How do you grip a patch of protein that is greasy in the middle and charged around the edge? That is the problem posed by this site on an acyl carrier protein from Eubacteriales. A binder has to cover exposed hydrophobic side chains while leaving the nearby acids and a lysine with either water or a polar partner.

The target sequence is: MANGNERLSYKDIEDKFKELMVEYAIVTVPPEEINMDEKIENTFVNSILFIKIVVALETEFQFEFEDEDLNADSYTTLHDIVRYVENKIKSKGTL

The starting design, a helical minibinder of 88 residues, is: SEEELRELYSQIARRFRESSERSQRIIREFFEEFGGKEKVPAALLIVYEVYLRDPRVGERLARKLKRGIRRGIVGYDEIEEALEELNN

Modelled complex:
């Protein structure tokens, strides 16, 4: 239900993002050791790693990234990915 | 090693047979469209790795990669680089 996603806090989305990062082998550290201020290029050394986390997020939160946002260069830190997801979830439920 | 590779393919085959007809069709269509091209085996292995973890995510990855390759947005060289790093 859309209302379930609308009630997710930034922290809830961030926690799930970290779990997915580990689950899909994007990083090799536990979720609690992931530095959300880390630069995108240090984490996503190739575009396929980024696409893997994108599809995991789309599946978890039931939305789709816009095509122009499927480029890791659109983001500065890992926080920016979580903010994107939060905005898409809130936009879907509000607009 | 050859034994590790055989085990990987055995796991992929088992997961494929246990998955839904919809999942099997999506993955088969990916292989049929791109299988037999020199670069598709790497893309297929990446998709199957994700598919083994969660078929829903694997299906979405297969569709997104298929679309990106058809549109020229995703290069086969990028796919091969990603596979090589996974085998690191």
């Amino acid at each position: 239900m859309a209302n379930g996603n609308e009630r997710l806090s930034y922290k809830d989305i961030e926690d799930k993002f970290k779990e997915l990062m580990v689950e899909y082998a994007i990083v090799t550290v536990p979720p609690e050791e992931i530095n959300m201020d880390e630069k995108i290029e240090n984490t996503f050394v190739n575009s396929i790693l980024f696409i893997k986390i994108v599809v995991a997020l789309e599946t978890e939160f039931q939305f789709e990234f816009e095509d122009e946002d499927l480029n890791a260069d659109s983001y500065t830190t890992l926080h920016d990915i979580v903010r994107y997801v939060e905005n898409k979830i809130k936009s879907k439920g509000t607009l | 090693s050859e034994e590790e590779l055989r085990e990987l393919y055995s796991q992929i085959a088992r997961r494929f047979r246990e998955s839904s007809e919809r999942s099997q069709r999506i993955i088969r269509e990916f292989f049929e469209e791109f299988g037999g091209k020199e670069k598709v085996p790497a893309a297929l292995l990446i998709v199957y790795e994700v598919y083994l973890r969660d078929p829903r995510v694997g299906e979405r990855l297969a569709r997104k990669l298929k679309r990106g390759i058809r549109r020229g947005i995703v290069g086969y060289d990028e796919i091969e680089e990603a596979l090589e790093e996974l085998n690191n």

Every structure and binding outcome here comes from computation, and none has been measured.

In the starting model, binder helix 4 lays V57 and L61 against target V55, while its R60 and K64 pair with target E58. Helix 3 meets target Y24, and helix 5 sits by target S47 and I48. Each trial mutates the current lead, the best design so far.

## Trial 1: Positions 3, 36 and 46

What happens with E to R at position 3, G to D at position 36 and I to L at position 46?

Prediction: The variant is a poorer predicted binder. Of these binder residues, only I46 in helix 3 has a steady contact, against target I48. Leucine branches differently and may fit less well, though losing a loop glycine could also strain the fold. The variant has no reliable placement on the target from which to judge.

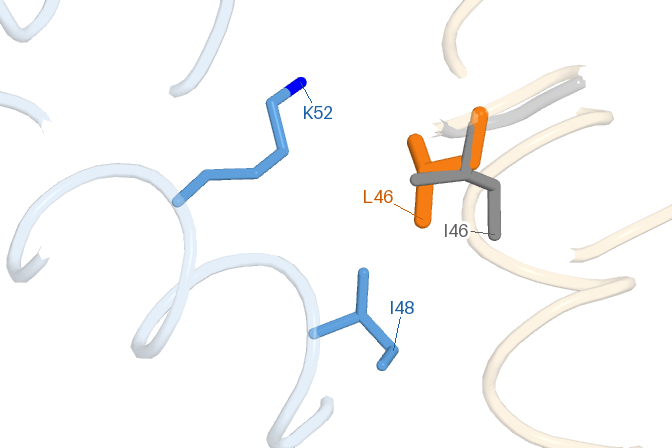
I to L at position 46 near target I48 and K52, with the old side chain gray, the new one orange and target residues blue. Only one of the repeated predictions is pictured each time, with dashes for its possible hydrogen bonds; the text follows the consensus of the predictions, so the two can differ.

## Trial 2: Positions 53, 79 and 85

How about R to M at position 53, I to R at position 79 and E to K at position 85?

Prediction: The set is predicted to be neutral and is not kept. In helix 3, methionine still lies against target E23 and Y24 but lacks arginine's hydrogen bond to the E23 backbone, suggesting that bond is dispensable. Positions 79 and 85 lose only glancing contacts, and the backbone of binder G75 gains a hydrogen bond to target S47.

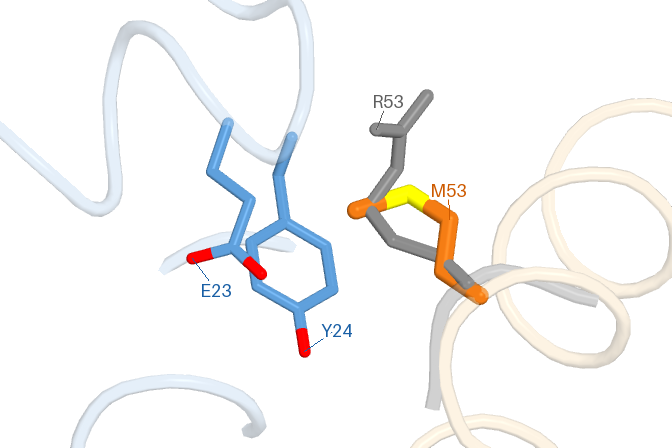
R to M at position 53, beside target E23 and Y24.

## Trial 3: Positions 57, 64 and 85

What follows from V to G at position 57, K to N at position 64 and E to S at position 85?

Prediction: The calculation disfavors them, and no dependable complex emerges. In the current lead, V57 nestles among target Y24, V55, A56 and T59, while K64 forms a salt bridge with target E58. Glycine offers no side chain to pack and asparagine no charge, so either loss could be responsible.

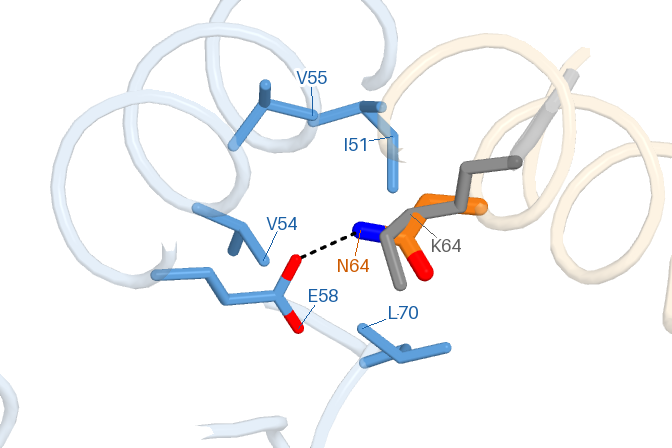
K to N at position 64, with target V55, E58 and L70.

## Trial 4: Positions 53 and 86

What do R to F at position 53 and L to V at position 86 do?

Prediction: This design is predicted to bind worse, with its placement uncertain. Binder L86 has no steady target contact, whereas R53 runs along target E23 and Y24. A rigid ring may fit there less easily than a flexible chain, although valine could also weaken helix 5.

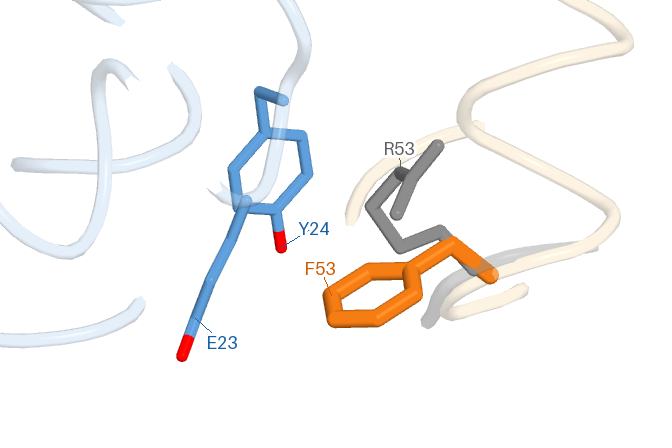
R to F at position 53, next to target E23 and Y24.

## Trial 5: Positions 60, 61 and 78

How does the design respond to R to K at position 60, L to A at position 61 and E to D at position 78?

Prediction: The combination is predicted to be deleterious. In the current lead, R60 bridges to target E58 and E64, L61 covers target I51 and V55, and E78 hydrogen bonds to target S47. Each replacement is shorter, so lost reach is a plausible cause, but the new contacts cannot be modelled reliably.

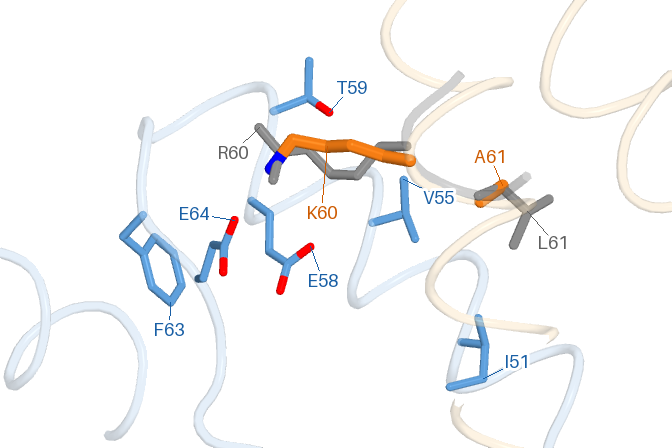
R to K at position 60 and L to A at position 61, facing target I51, V55, E58 and E64.

## Trial 6: Positions 53, 61 and 82

What about R to Y at position 53, L to W at position 61 and A to G at position 82?

Prediction: The result is a poorer predicted binder with no settled binding geometry. The rings may crowd target Y24 and V55, where R53 and L61 rest in the current lead. Glycine also removes the methyl group that touches target I48.

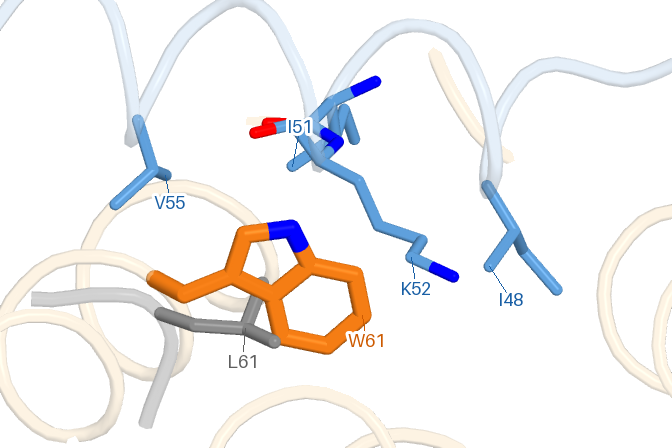
L to W at position 61, among target I48, I51, K52 and V55.

## Trial 7: Positions 12, 53 and 68

What comes of I to V at position 12, R to K at position 53 and G to A at position 68?

Prediction: This variant is predicted to bind far better and becomes the current lead. Lysine keeps arginine's hydrogen bond to the target E23 backbone and its packing against target Y24. Binder A68 newly grazes target I51, and position 12 remains without a steady contact. These small differences do not explain so large a gain. Alanine may steady helix 4, but its effect is not isolated.

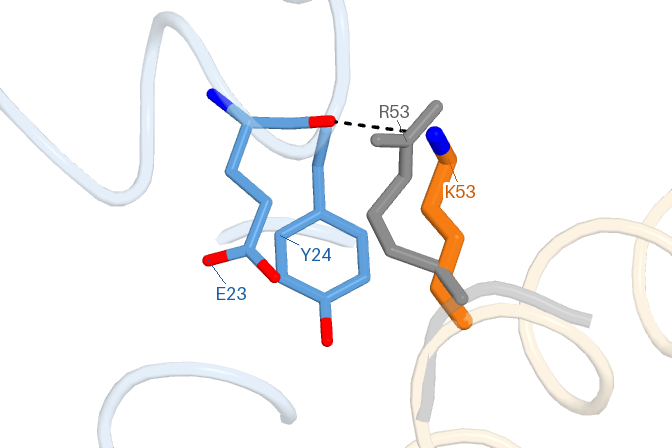
R to K at position 53, alongside target E23 and Y24.

## Trial 8: Positions 65, 71 and 81

Where do L to Q at position 65, R to V at position 71 and E to K at position 81 take the design?

Prediction: They are strongly disfavored by the calculation, which finds no convincing complex. In the current lead, L65 presses against target I48, R71 pairs with target D67, and E81 skims target N46. A polar amide probably suits I48 poorly, and valine cannot form a salt bridge.

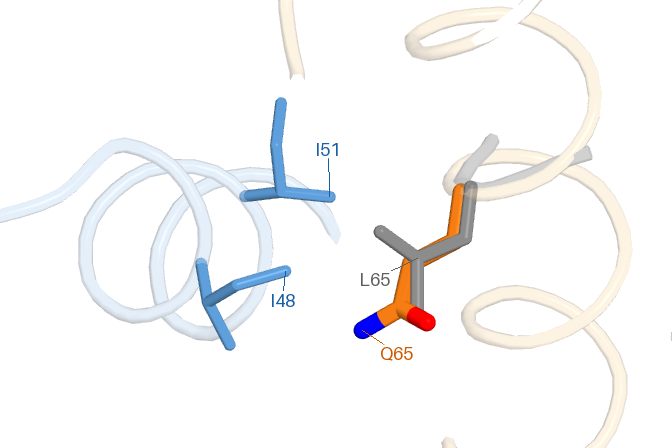
L to Q at position 65, near target I48 and I51.

## Trial 9: Positions 56 and 78

What is the effect of R to N at position 56 and E to D at position 78?

Prediction: The variant is predicted to bind worse. Asparagine only brushes target T59, which arginine leans on. Aspartate still hydrogen bonds to target S47 but loses the bond to its backbone, perhaps because it is a carbon shorter. Binder V57 also loses contact with target A56.

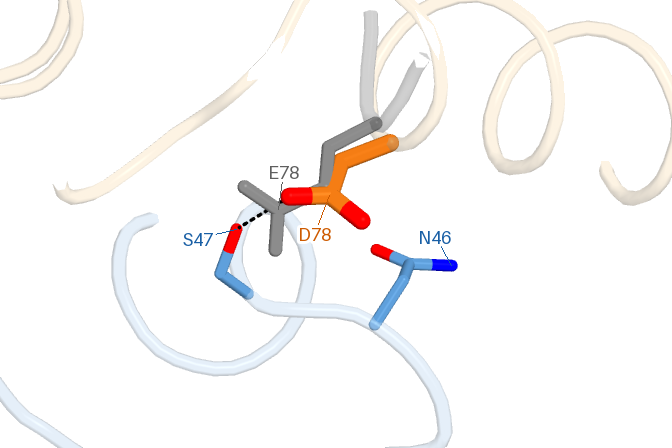
E to D at position 78, with target N46 and S47.

## Trial 10: Positions 60, 78 and 82

How do R to K at position 60, E to S at position 78 and A to L at position 82 fare?

Prediction: They make a far poorer predicted binder. Lysine holds on to target E58 but loses arginine's salt bridge to target E64 and hydrogen bond to target T59. Serine touches target I48 and gives up hydrogen bonding to target S47. Leucine adds contact with target L49, apparently too little to offset the polar losses.

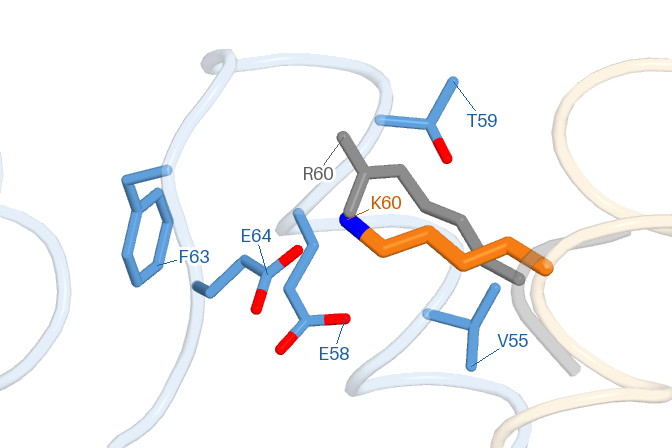
R to K at position 60, opposite target V55, E58, T59 and E64.

## Trial 11: Positions 60, 61 and 81

What happens with R to E at position 60, L to Y at position 61 and E to D at position 81?

Prediction: The set is predicted to be deleterious. Tyrosine gains a hydrogen bond to the target I48 backbone and packing against target I51, while position 81 loses a faint contact. Binder E60, however, forfeits the salt bridges to target E58 and E64. Placing an acid beside those acids probably outweighs the gains.

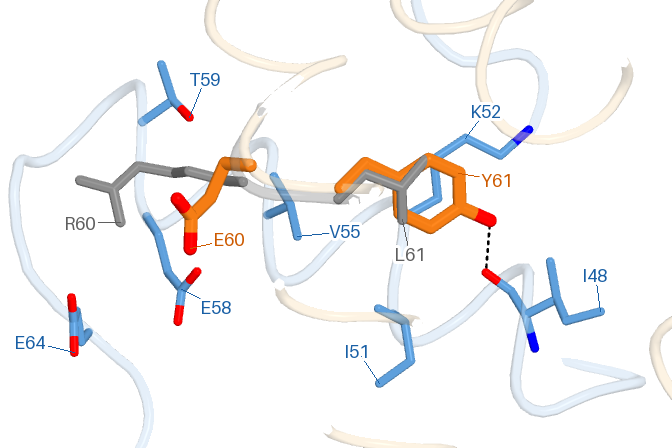
L to Y at position 61 and R to E at position 60, with target I48, V55, E58 and E64.

## Trial 12: Positions 56, 65 and 78

How about R to Y at position 56, L to A at position 65 and E to K at position 78?

Prediction: This design is predicted to bind far worse and cannot be placed with confidence. The original residues meet target T59, I48 and S47, respectively. Alanine may leave I48 less covered, and lysine cannot accept hydrogen bonds as glutamate does.

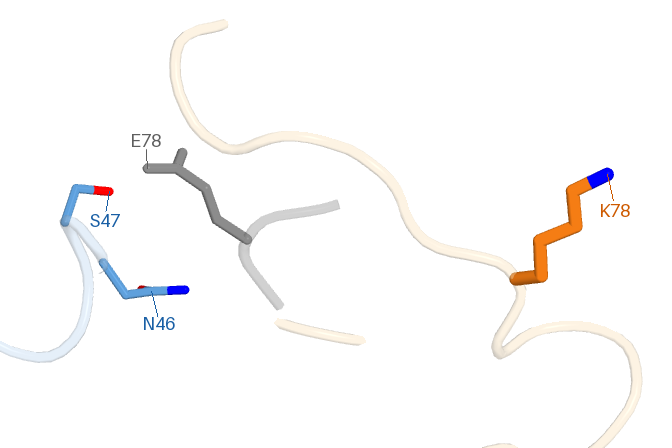
E to K at position 78 near target N46 and S47, with the variant overlaid on the current lead's pose.

## Trial 13: Positions 53 and 79

What do K to Y at position 53 and I to M at position 79 bring?

Prediction: The calculation strongly disfavors the pair and leaves its binding geometry unresolved. In the current lead, K53 meets target E23 and Y24, and I79 rests on target I48. An aromatic residue at position 53 again accompanies a loss, suggesting a poor fit, though methionine may share the blame.

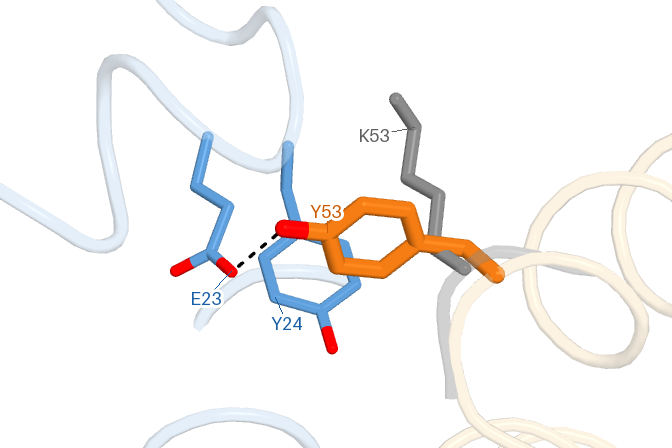
K to Y at position 53, beside target E23 and Y24.

## Trial 14: Positions 39 and 85

What follows from K to F at position 39 and E to I at position 85?

Prediction: The pair is predicted to be beneficial and is carried forward. Position 39 has no steady target contact before or after. Position 85 shifts from grazing target V45 and L49 to grazing target A25 and L49, nonpolar surroundings that may prefer isoleucine. The contacts explain little, especially as binder E78 loses its bond to the target S47 backbone.

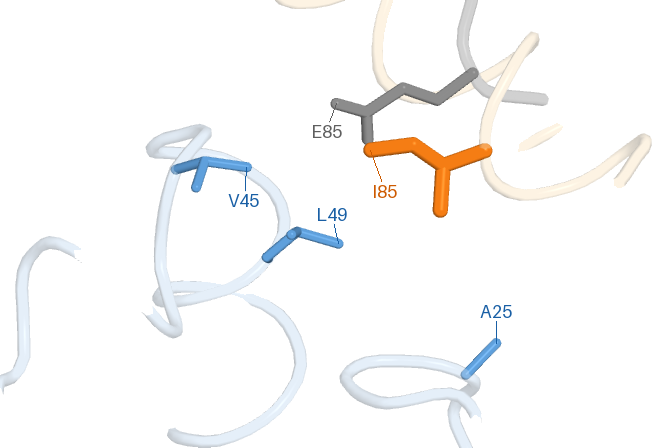
E to I at position 85, near target A25, V45 and L49.

## Trial 15: Positions 50 and 56

How does the design respond to V to D at position 50 and R to E at position 56?

Prediction: It is a better predicted binder and takes over as the current lead. In helix 3, aspartate keeps valine's contact with target Y24 and adds a salt bridge to target K52, a plausible source of the gain. Position 56 still lies against target T59. Elsewhere, binder L86 settles onto target A25, L49 and K52, while binder V57 and R60 shed some packing.

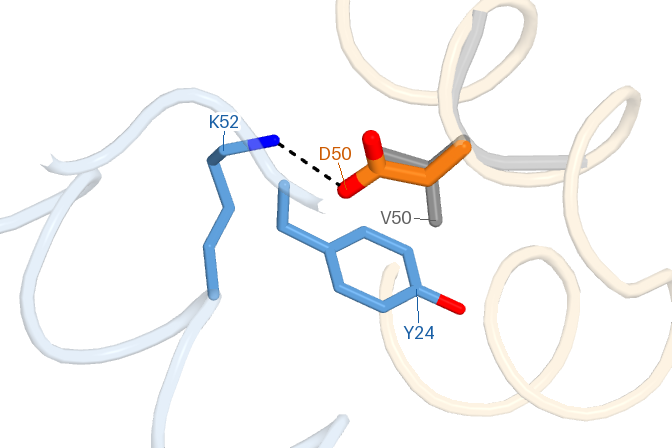
V to D at position 50, with target Y24 and K52.

## Trial 16: Positions 18, 48 and 56

What comes of E to V at position 18, Y to F at position 48 and E to R at position 56?

Prediction: The calculation favors this set, and it is kept. Binder positions 18 and 48 make no steady target contact in either form, and the restored R56 touches target T59 as glutamate does. Binder R60 regains packing against target E58 but loses its hydrogen bond to target T59. These contacts offer no clear reason for the improvement.

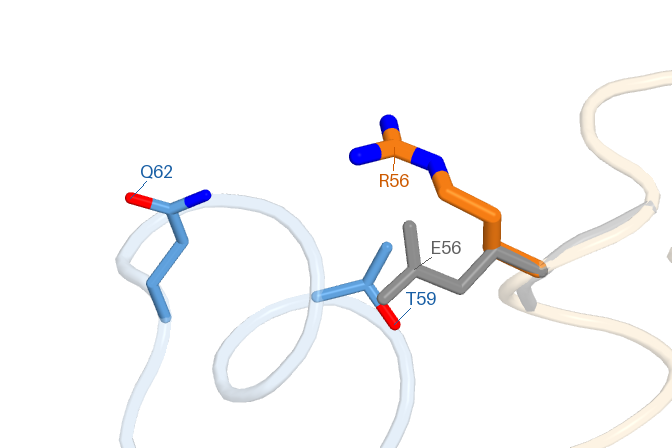
E to R at position 56, near target T59 and Q62.

## What this target wants

The best design overall comes from trial 16. It is predicted to bind far better than the start, with a confidently modelled interface, and carries the new residues V12, V18, F39, F48, D50, K53, A68 and I85.

Its sequence is: SEEELRELYSQVARRFRVSSERSQRIIREFFEEFGGKEFVPAALLIVFEDYLKDPRVGERLARKLKRAIRRGIVGYDEIEEALEILNN

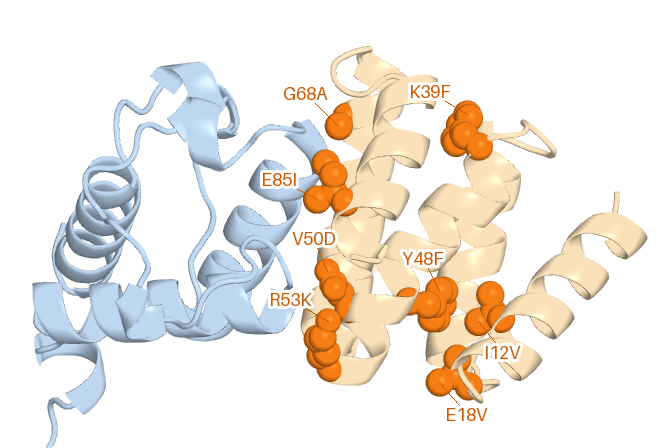
The final complex, with the target pale blue, the binder pale orange and side chains that differ from the start as orange spheres.

Because mutations always arrive in groups, the preferences at single positions are inferences. The predictions favor an aliphatic center, with binder V57 and L61 over target V55, and binder I46, L65, V74, I79 and A82 around target I48. Binder L86 extends this cover to target A25 and L49.

At the rim, they favor polar side chains of matching charge and reach. Binder R60 spans target E58 and E64, K64 pairs with target E58, R67 with target D67, and D50 with target K52. Binder E78 and E81 hydrogen bond to target S47 and N46, respectively. Position 53 appears to need a long, flexible chain such as lysine against target E23 and Y24, while position 56 accepts either charge.

The predictions disfavor designs that put a ring at position 53, shrink the hydrophobic residues at 57, 61 or 65, or replace R60 or E78, even with a shorter residue of the same charge.